# Shaping a minibinder against a bacterial acetyltransferase

A tyrosine sits on a loop of the target, offering a binder both an aromatic face and a hydroxyl group. Around it lie a short helix and a set of strands that mix greasy side chains with glutamates. The protein is the [ribosomal protein bS18]-alanine N-acetyltransferase of Falseniella ignava.

Target sequence: MQRLTGKQLTPAQKELIIESFSEFNDTLATFRTERDNPYTVYYIEEGIGYVAGVELAGELEILRCYISPAYRGQGYGYELLRSVLEQTTLERCFLEVRVSNQRARSLYERVGFVTLDVRRNYYKNPNEDAIIMEWSEANFDNETNFSH

The starting design is a 70-residue minibinder that meets this site with two helices.

Starting sequence: MSAKRLEKFEQVREWLESQIEHYENAEIDDSEEFEEYEDEVFGRMEKVMEIHLGSEEAIEAFFEWVEENS

Predicted complex (target, then binder):
């Protein structure tokens, strides 16, 4: 897994991200705006998948988690997310997910995300509530039973 | 203001400045396509402020800080 800024993306890595556009309603315009921002990060497993996010002051908002179709159902999503969360500078991580997306929610829960909030009518086309999920360094420590 | 809050304010401001610059220089001729782009860009700005600043108090303090340091 490599951690990259938008300026560090190779043509092959951009092609992997563009491959995901149809799943996330991204465009070349929104992708350019995203990758030109100095706080955008890409965590890439070459040829397999990526996590895109905004990383500010040790806090990461996950924008997308994508695994190329040929590699789905094989645990790559779990391993990629786990590797991202193991970054020593990362204190907290946030994401939003459609309430109906049970598969993604289960994956996020397995790597240690918990529900923080529910936002009504957050998504459009179709309208749907979002679940806001959080992972934090403190929650990880609690799971190792340091509390007592 | 704490060092951690100042770090967040500086990085959120820099993040927003990049988004605004790109939005102002966007060359999208189709009005419907531009409206969708505009909604996406400004929607992202709101989300970043909510996530990283966290409260209405912090967001208000952020904008006051930006005005004083511009």
């Amino acid at each position: 897994m490599q951690r990259l800024t938008g300026k560090q993306l190779t043509p092959a890595q951009k092609e992997l991200i563009i491959e995901s556009f149809s799943e996330f309603n991204d465009t070349l315009a929104t992708f350019r705006t995203e990758r030109d921002n100095p706080y955008t990060v890409y965590y890439i497993e070459e040829g397999i998948g990526y996590v895109a996010g905004v990383e500010l002051a040790g806090e990461l908002e996950i924008l997308r988690c994508y695994i190329s179709p040929a590699y789905r159902g094989q645990g790559y999503g779990y391993e990629l997310l786990r590797s991202v969360l193991e970054q020593t500078t990362l204190e907290r991580c946030f994401l939003e997910v459609r309430v109906s997306n049970q598969r993604a929610r289960s994956l996020y829960e397995r790597v240690g995300f918990v529900t923080l909030d529910v936002r009504r009518n957050y998504y459009k086309n179709p309208n749907e509530d979002a679940i806001i999920m959080e992972w934090s360094e403190a929650n990880f420590d609690n799971e190792t039973n340091f509390s007592h | 203001m704490s060092a951690k809050r100042l770090e967040k304010f500086e990085q959120v401001r820099e993040w927003l400045e990049s988004q605004i610059e790109h939005y102002e220089n966007a060359e999208i001729d189709d009005s419907e396509e531009f409206e969708e782009y505009e909604d996406e860009v400004f929607g992202r700005m709101e989300k970043v402020m909510e996530i990283h600043l966290g409260s209405e108090e912090a967001i208000e303090a952020f904008f006051e800080w930006v005005e004083e340091n511009s």

Every structure and binding effect here is a computational prediction, and none comes from a laboratory measurement. Each mutant is built on, and compared with, the best design so far, called the current lead.

## Q11M/H52R

In the binder's first helix, Gln11 rests on target Tyr39 and hydrogen-bonds to the backbone of Ala57. In its second, His52 touches target Leu56 and hydrogen-bonds to Glu59. What do methionine and arginine do in their places?

Result: The mutant ranks far lower, and no reliable binding pose emerges. Methionine cannot reproduce glutamine's hydrogen bond, and arginine may fit poorly where a compact ring sat, but either could be responsible.

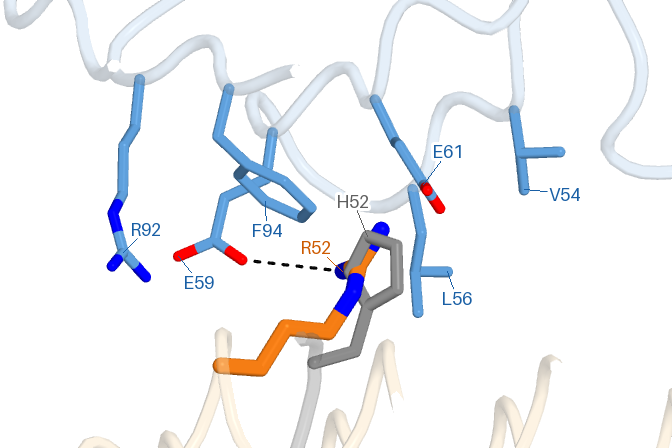
H52R near target Val54, Leu56, Glu59 and Glu61, with the old side chain in gray, the new one in orange and target residues in blue. In every panel, a dashed line is a polar contact in that particular model; a bond that most other predictions lack is treated as absent in the text.

## E7W/E14N

Binder Glu7 leans on target Ala57, while Glu14 lies against Tyr39 and hydrogen-bonds to it. How do tryptophan and asparagine compare?

Result: The pair is predicted to impair binding severely. Both new residues keep the old contacts, so these alone do not explain the drop. Elsewhere, binder Lys4 loses its hydrogen bond to the Ala57 backbone and Ser18 leaves target Asn37, hinting that the first helix sits differently.

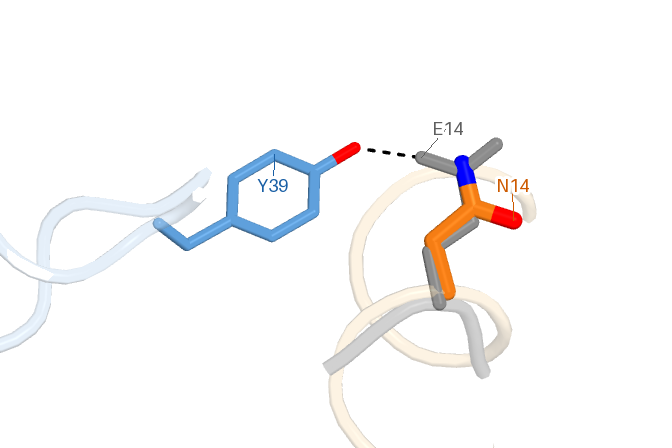
E14N beside target Tyr39.

## E14D/I51P

Binder Glu14, the partner of Tyr39, shortens to aspartate. Ile51, which nestles against target Glu61 and Phe94, becomes proline. How does the interface respond?

Result: This mutant badly underperforms in silico and has no dependable pose. Proline lacks a backbone NH and could distort the second helix, though the shorter reach of aspartate may also matter.

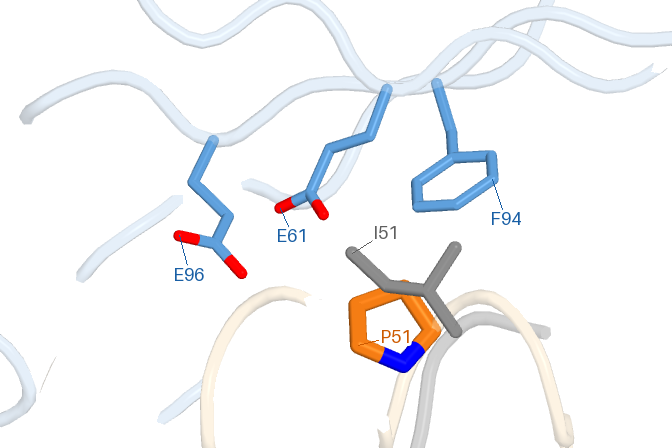
I51P near target Glu61, Phe94 and Glu96.

## E40T/H52K

Binder Glu40 touches Thr30 on the target helix, and His52 meets Leu56 and Glu59. What follows from threonine at the first position and lysine at the second?

Result: The mutant is far inferior by the score, and its placement is uncertain. An attraction between lysine and Glu59 looks plausible, but it may not make up for a lost ring. Threonine, a mediocre helix former, could share the blame.

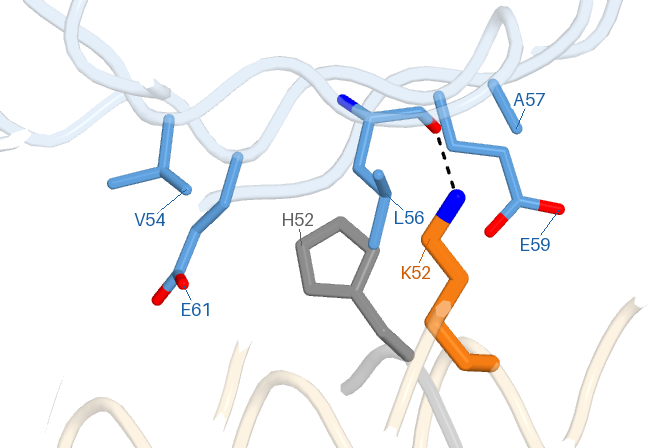
H52K among target Val54, Leu56, Ala57, Glu59 and Glu61.

## K8R/H52L

Binder Lys8 forms a salt bridge with target Glu59, the residue that His52 also hydrogen-bonds to. What if arginine keeps the positive charge while leucine replaces the ring?

Result: The modelled interaction gets much weaker, with no trustworthy pose. Both neighbors of Glu59 change together, so the cause stays open. At least in this pairing, a hydrophobic side chain at position 52 is not enough.

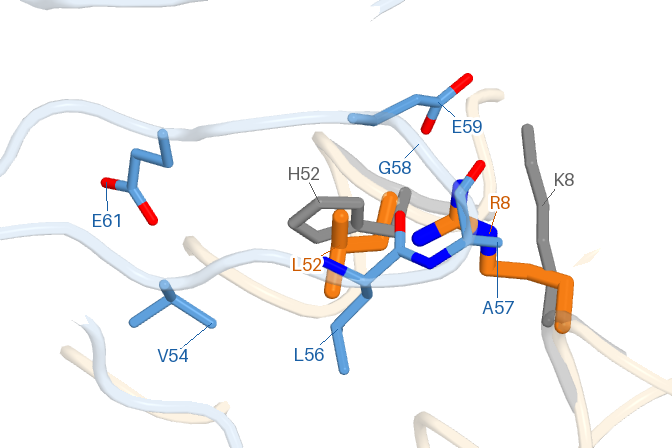
H52L and K8R, with the mutant laid onto the earlier design's pose, near target Leu56, Ala57, Glu59 and Glu61.

## K8W/E50Y

Binder Lys8 pairs with target Glu59, and binder Glu50 with target Arg119. Can tryptophan and tyrosine stand in for these charges?

Result: The mutant ranks far below the current lead and finds no convincing pose. Neither aromatic can form a salt bridge, and both add bulk, but their separate costs are unknown.

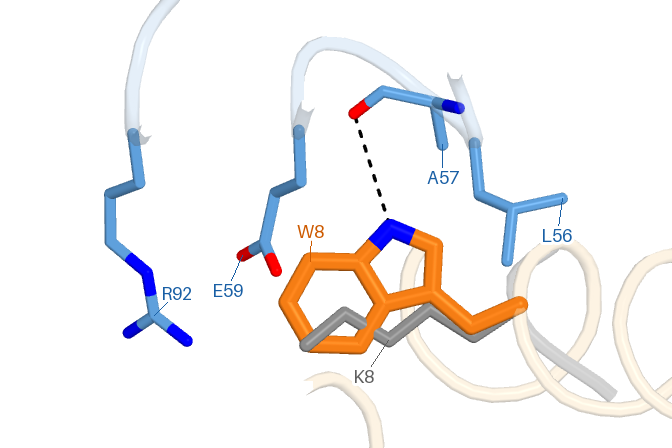
K8W near target Leu56, Ala57, Glu59 and Arg92.

## Y37F

Tyr37, in the binder's second helix, lies against target Ala29 and Thr30 and hydrogen-bonds to Thr33. What happens when only its hydroxyl is removed?

Result: The mutation is predicted to impair binding greatly. Phe37 makes no lasting contact with the target, and the distant binder residues Lys4 and Glu7 lose interactions with Ala57. The hydroxyl probably anchors the ring and helps position the whole binder.

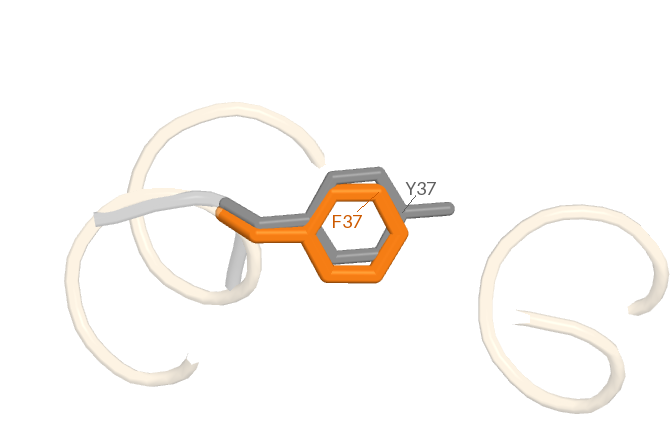
Y37F, with the old binder laid onto the new pose and no target residue close enough to be drawn.

## E14W

Binder Glu14 both touches and hydrogen-bonds to target Tyr39. How does a large aromatic fare beside that tyrosine?

Result: It underperforms by a wide margin in silico. Trp14 still lies against Tyr39, but the hydrogen bond is gone. This position seems to need a well-placed polar group more than extra surface.

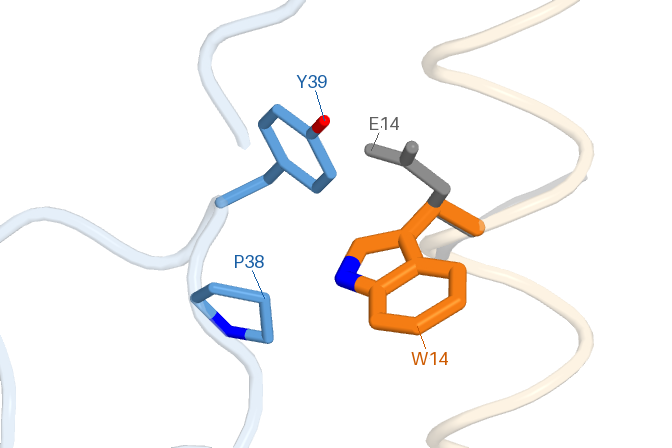
E14W beside target Pro38 and Tyr39.

## K47S

Lys47, in the binder's second helix, reaches across to target Glu96 and Tyr122. What does cutting it back to serine do?

Result: The mutant ranks higher and becomes the current lead. Ser47 hydrogen-bonds to target Glu61. Binder Arg44 now touches Leu63 and Val48 touches Val54, although His52 loses its hydrogen bond to Glu59. The smaller side chain may let the helix settle against the target's strands.

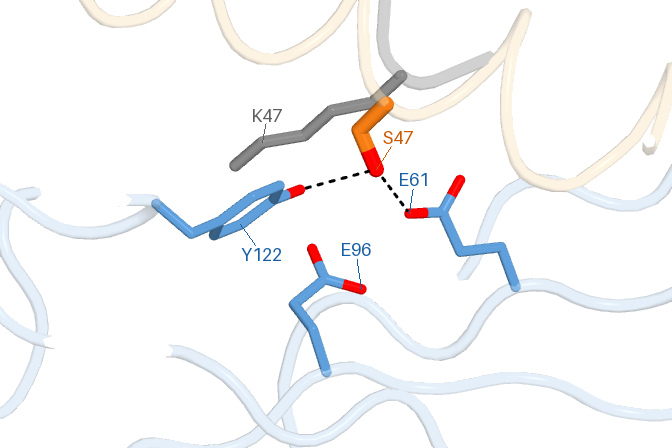
K47S near target Glu61, Glu96 and Tyr122.

## Q11Y/Y37M

Binder Gln11 links target Tyr39 and the Ala57 backbone, while Tyr37 meets Ala29, Thr30 and Thr33. What comes of tyrosine at 11 and methionine at 37?

Result: The modelled interaction becomes far weaker, and the binder shifts. Tyr11 touches Tyr39, Val54 and Leu56 without the backbone hydrogen bond, Met37 has no stable contact, and binder Glu14 leaves Tyr39. Losing the Tyr37 hydroxyl could suffice, as in Y37F, so Tyr11 cannot be judged separately.

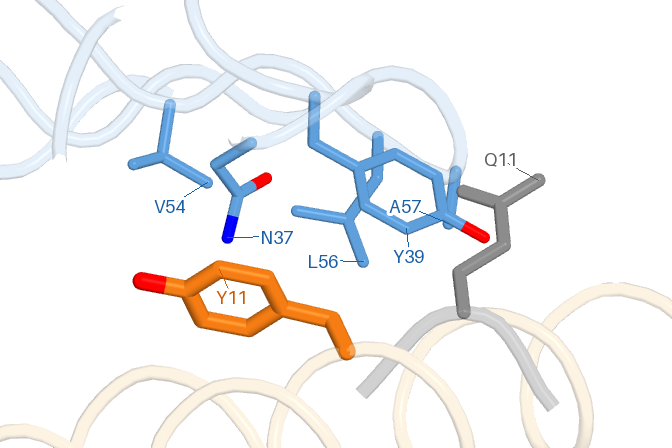
Q11Y among target Asn37, Tyr39, Val54, Leu56 and Ala57.

## E14Q

Glutamine matches the length of binder Glu14 but carries no charge. Does that matter to its partner, target Tyr39?

Result: The ranking is essentially unchanged, and the current lead keeps Glu14. Gln14 preserves both the packing and the hydrogen bond, so the charge appears dispensable. Length may count too, although the shorter asparagine and aspartate appear only alongside other mutations.

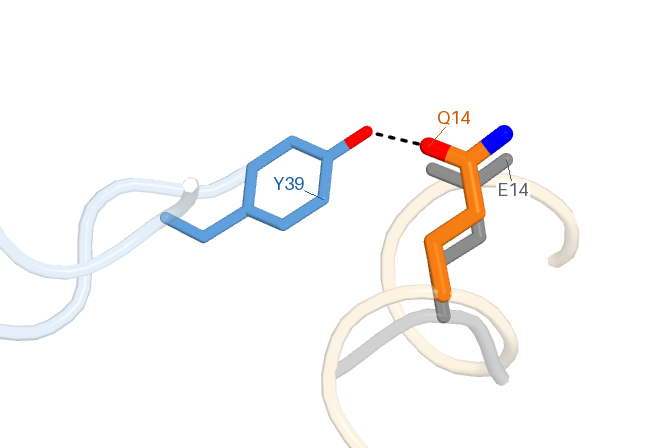
E14Q beside target Tyr39.

## Q11S/Q19S

Binder Gln11 hydrogen-bonds to the target's Ala57 backbone, and Gln19 to Asn37. Can serine, also polar, do both jobs?

Result: By the score, this mutant is greatly inferior. Ser19 keeps the bond to Asn37, while Ser11 touches Tyr39 and Leu56 but makes no bond to Ala57. Suspicion falls on position 11, where methionine and tyrosine also appear in poorly ranked mutants, though never alone.

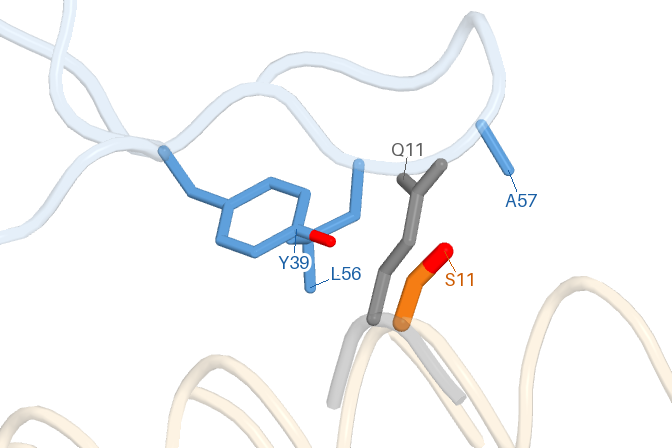
Q11S near target Tyr39, Leu56 and Ala57.

## W15Y/E40Y

Binder Trp15 sits against target Asn37, Tyr39 and Val54, with a backbone hydrogen bond to Asn37. Glu40 touches Thr30. What does a tyrosine at each position bring?

Result: The pair is predicted to improve binding, and both mutations join the current lead. Tyr15 keeps the tryptophan's contacts. Tyr40 covers Thr30 and Thr33 and hydrogen-bonds to the Thr30 backbone, while binder Val48 loses touch with Val54. Broader coverage of the target helix is a plausible reason, but neither mutation is tested alone.

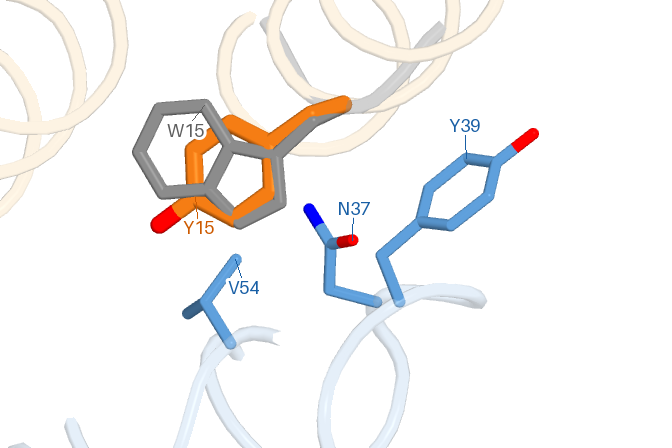
W15Y against target Asn37, Tyr39 and Val54.

## E7F/Y37S

Binder Glu7 rests on target Ala57, and Tyr37 hydrogen-bonds to Thr33. What happens with a ring at position 7 and a hydroxyl on a short side chain at 37?

Result: The mutant falls far down the ranking. Phe7 still touches Ala57, but Ser37 only grazes Ala29 and Thr33, and binder Tyr40 loses its bond to the Thr30 backbone. Position 37 probably needs ring and hydroxyl together, though Phe7 may add to the loss.

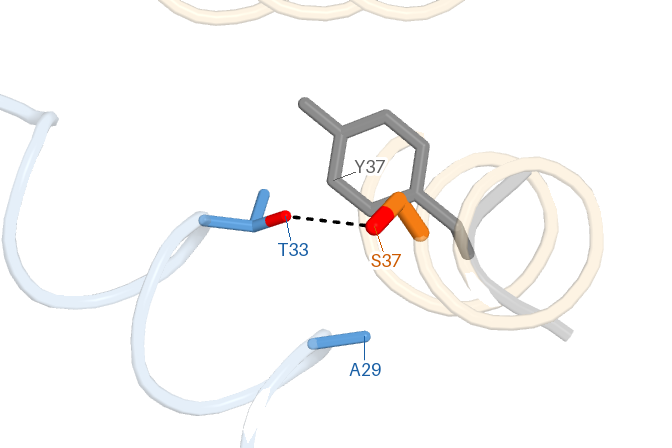
Y37S, with the old binder laid onto the new pose, near target Ala29 and Thr33.

## K8M

In the current lead, binder Lys8 touches target Ala57 and pairs with Glu59, but it also lies near the like charge of Arg92. How does neutral methionine compare?

Result: The two perform about equally in silico, so Lys8 stays. Met8 lies along Leu56, Ala57 and Glu59. Added packing and relief from repulsion may roughly repay the lost salt bridge.

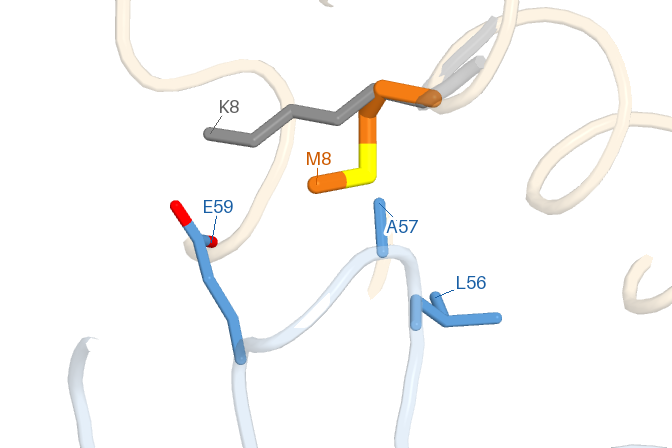
K8M against target Leu56, Ala57 and Glu59.

## K8M/H52F

Binder Lys8, beside target Ala57 and Glu59, again becomes methionine. His52, which now simply rests on Leu56 and Glu59, becomes phenylalanine. What does the combination do?

Result: The modelled interaction gets stronger, and both mutations enter the current lead. Phe52 spreads over Val54, Leu56, Glu59, Leu60 and Glu61. Met8 packs as before, and binder Lys4 gains a salt bridge to Glu59 and contact with Ala57.

Since K8M alone is neutral, the gain points to Phe52, at least alongside Met8. A flat, nonpolar ring may suit these strands in a way that arginine, lysine and leucine do not, although each of those comes with a different second mutation.

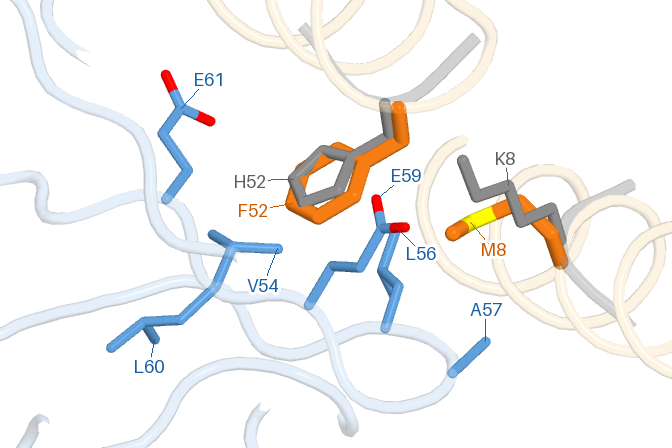
H52F and K8M against target Val54, Leu56, Ala57, Glu59, Leu60 and Glu61.

## H22S/Y40F

Binder His22 touches target Thr33 and hydrogen-bonds to Asp36, while Tyr40 covers Thr30 and Thr33 and bonds to the Thr30 backbone. What do serine and phenylalanine change?

Result: Predicted binding stays about level, and the current lead stands. Ser22 touches only Thr33, Phe40 keeps its packing, and binder Tyr37 loses contact with Thr30. Both hydrogen bonds disappear at little apparent cost, suggesting that position 40, unlike 37, works mainly through its ring.

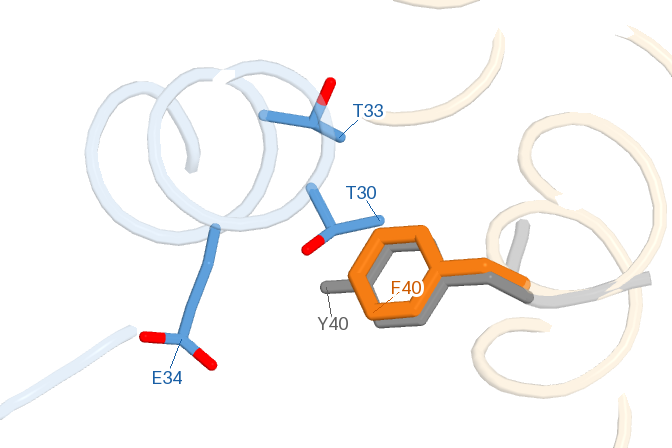
Y40F near target Thr30, Thr33 and Glu34.

## What this target wants from a binder

The best design carries K8M/W15Y/E40Y/K47S/H52F. It ranks far above the starting design, and its interface is predicted with confidence.

Final sequence: MSAKRLEMFEQVREYLESQIEHYENAEIDDSEEFEEYEDYVFGRMESVMEIFLGSEEAIEAFFEWVEENS

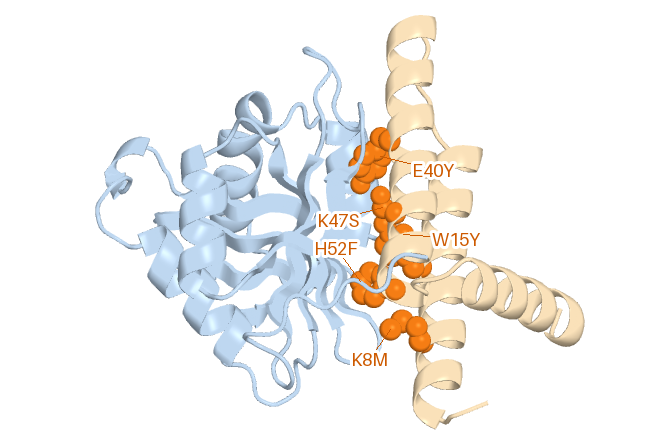
The final complex, with the target in pale blue, the binder in pale orange and side chains that differ from the start as orange spheres.

Against the target helix, the predictions favor tyrosine at binder position 37, with its hydroxyl reaching Thr33, and an aromatic ring at 40 over Thr30. Around target Asn37 and Tyr39, they favor an aromatic at 15, glutamate or glutamine at 14, and keeping Gln11 for its bond to the Ala57 backbone.

Over the strands, the preferred pattern is Phe52 with Met8 nearby, Ile51 against Phe94, and a small serine at 47, although the serine's own bond to Glu61 is not evident in the final model. Salt bridges border this packing: binder Lys4 with Glu59 and Glu91, Asp39 with Lys124, Arg44 with Glu61, and Glu50 with Arg119.

The predictions argue most clearly against removing the Tyr37 hydroxyl or putting tryptophan at 14. With less certainty, because the mutations come in pairs, they also disfavor replacing Gln11, large aromatics at 7, proline at 51 and long, positively charged side chains at 52.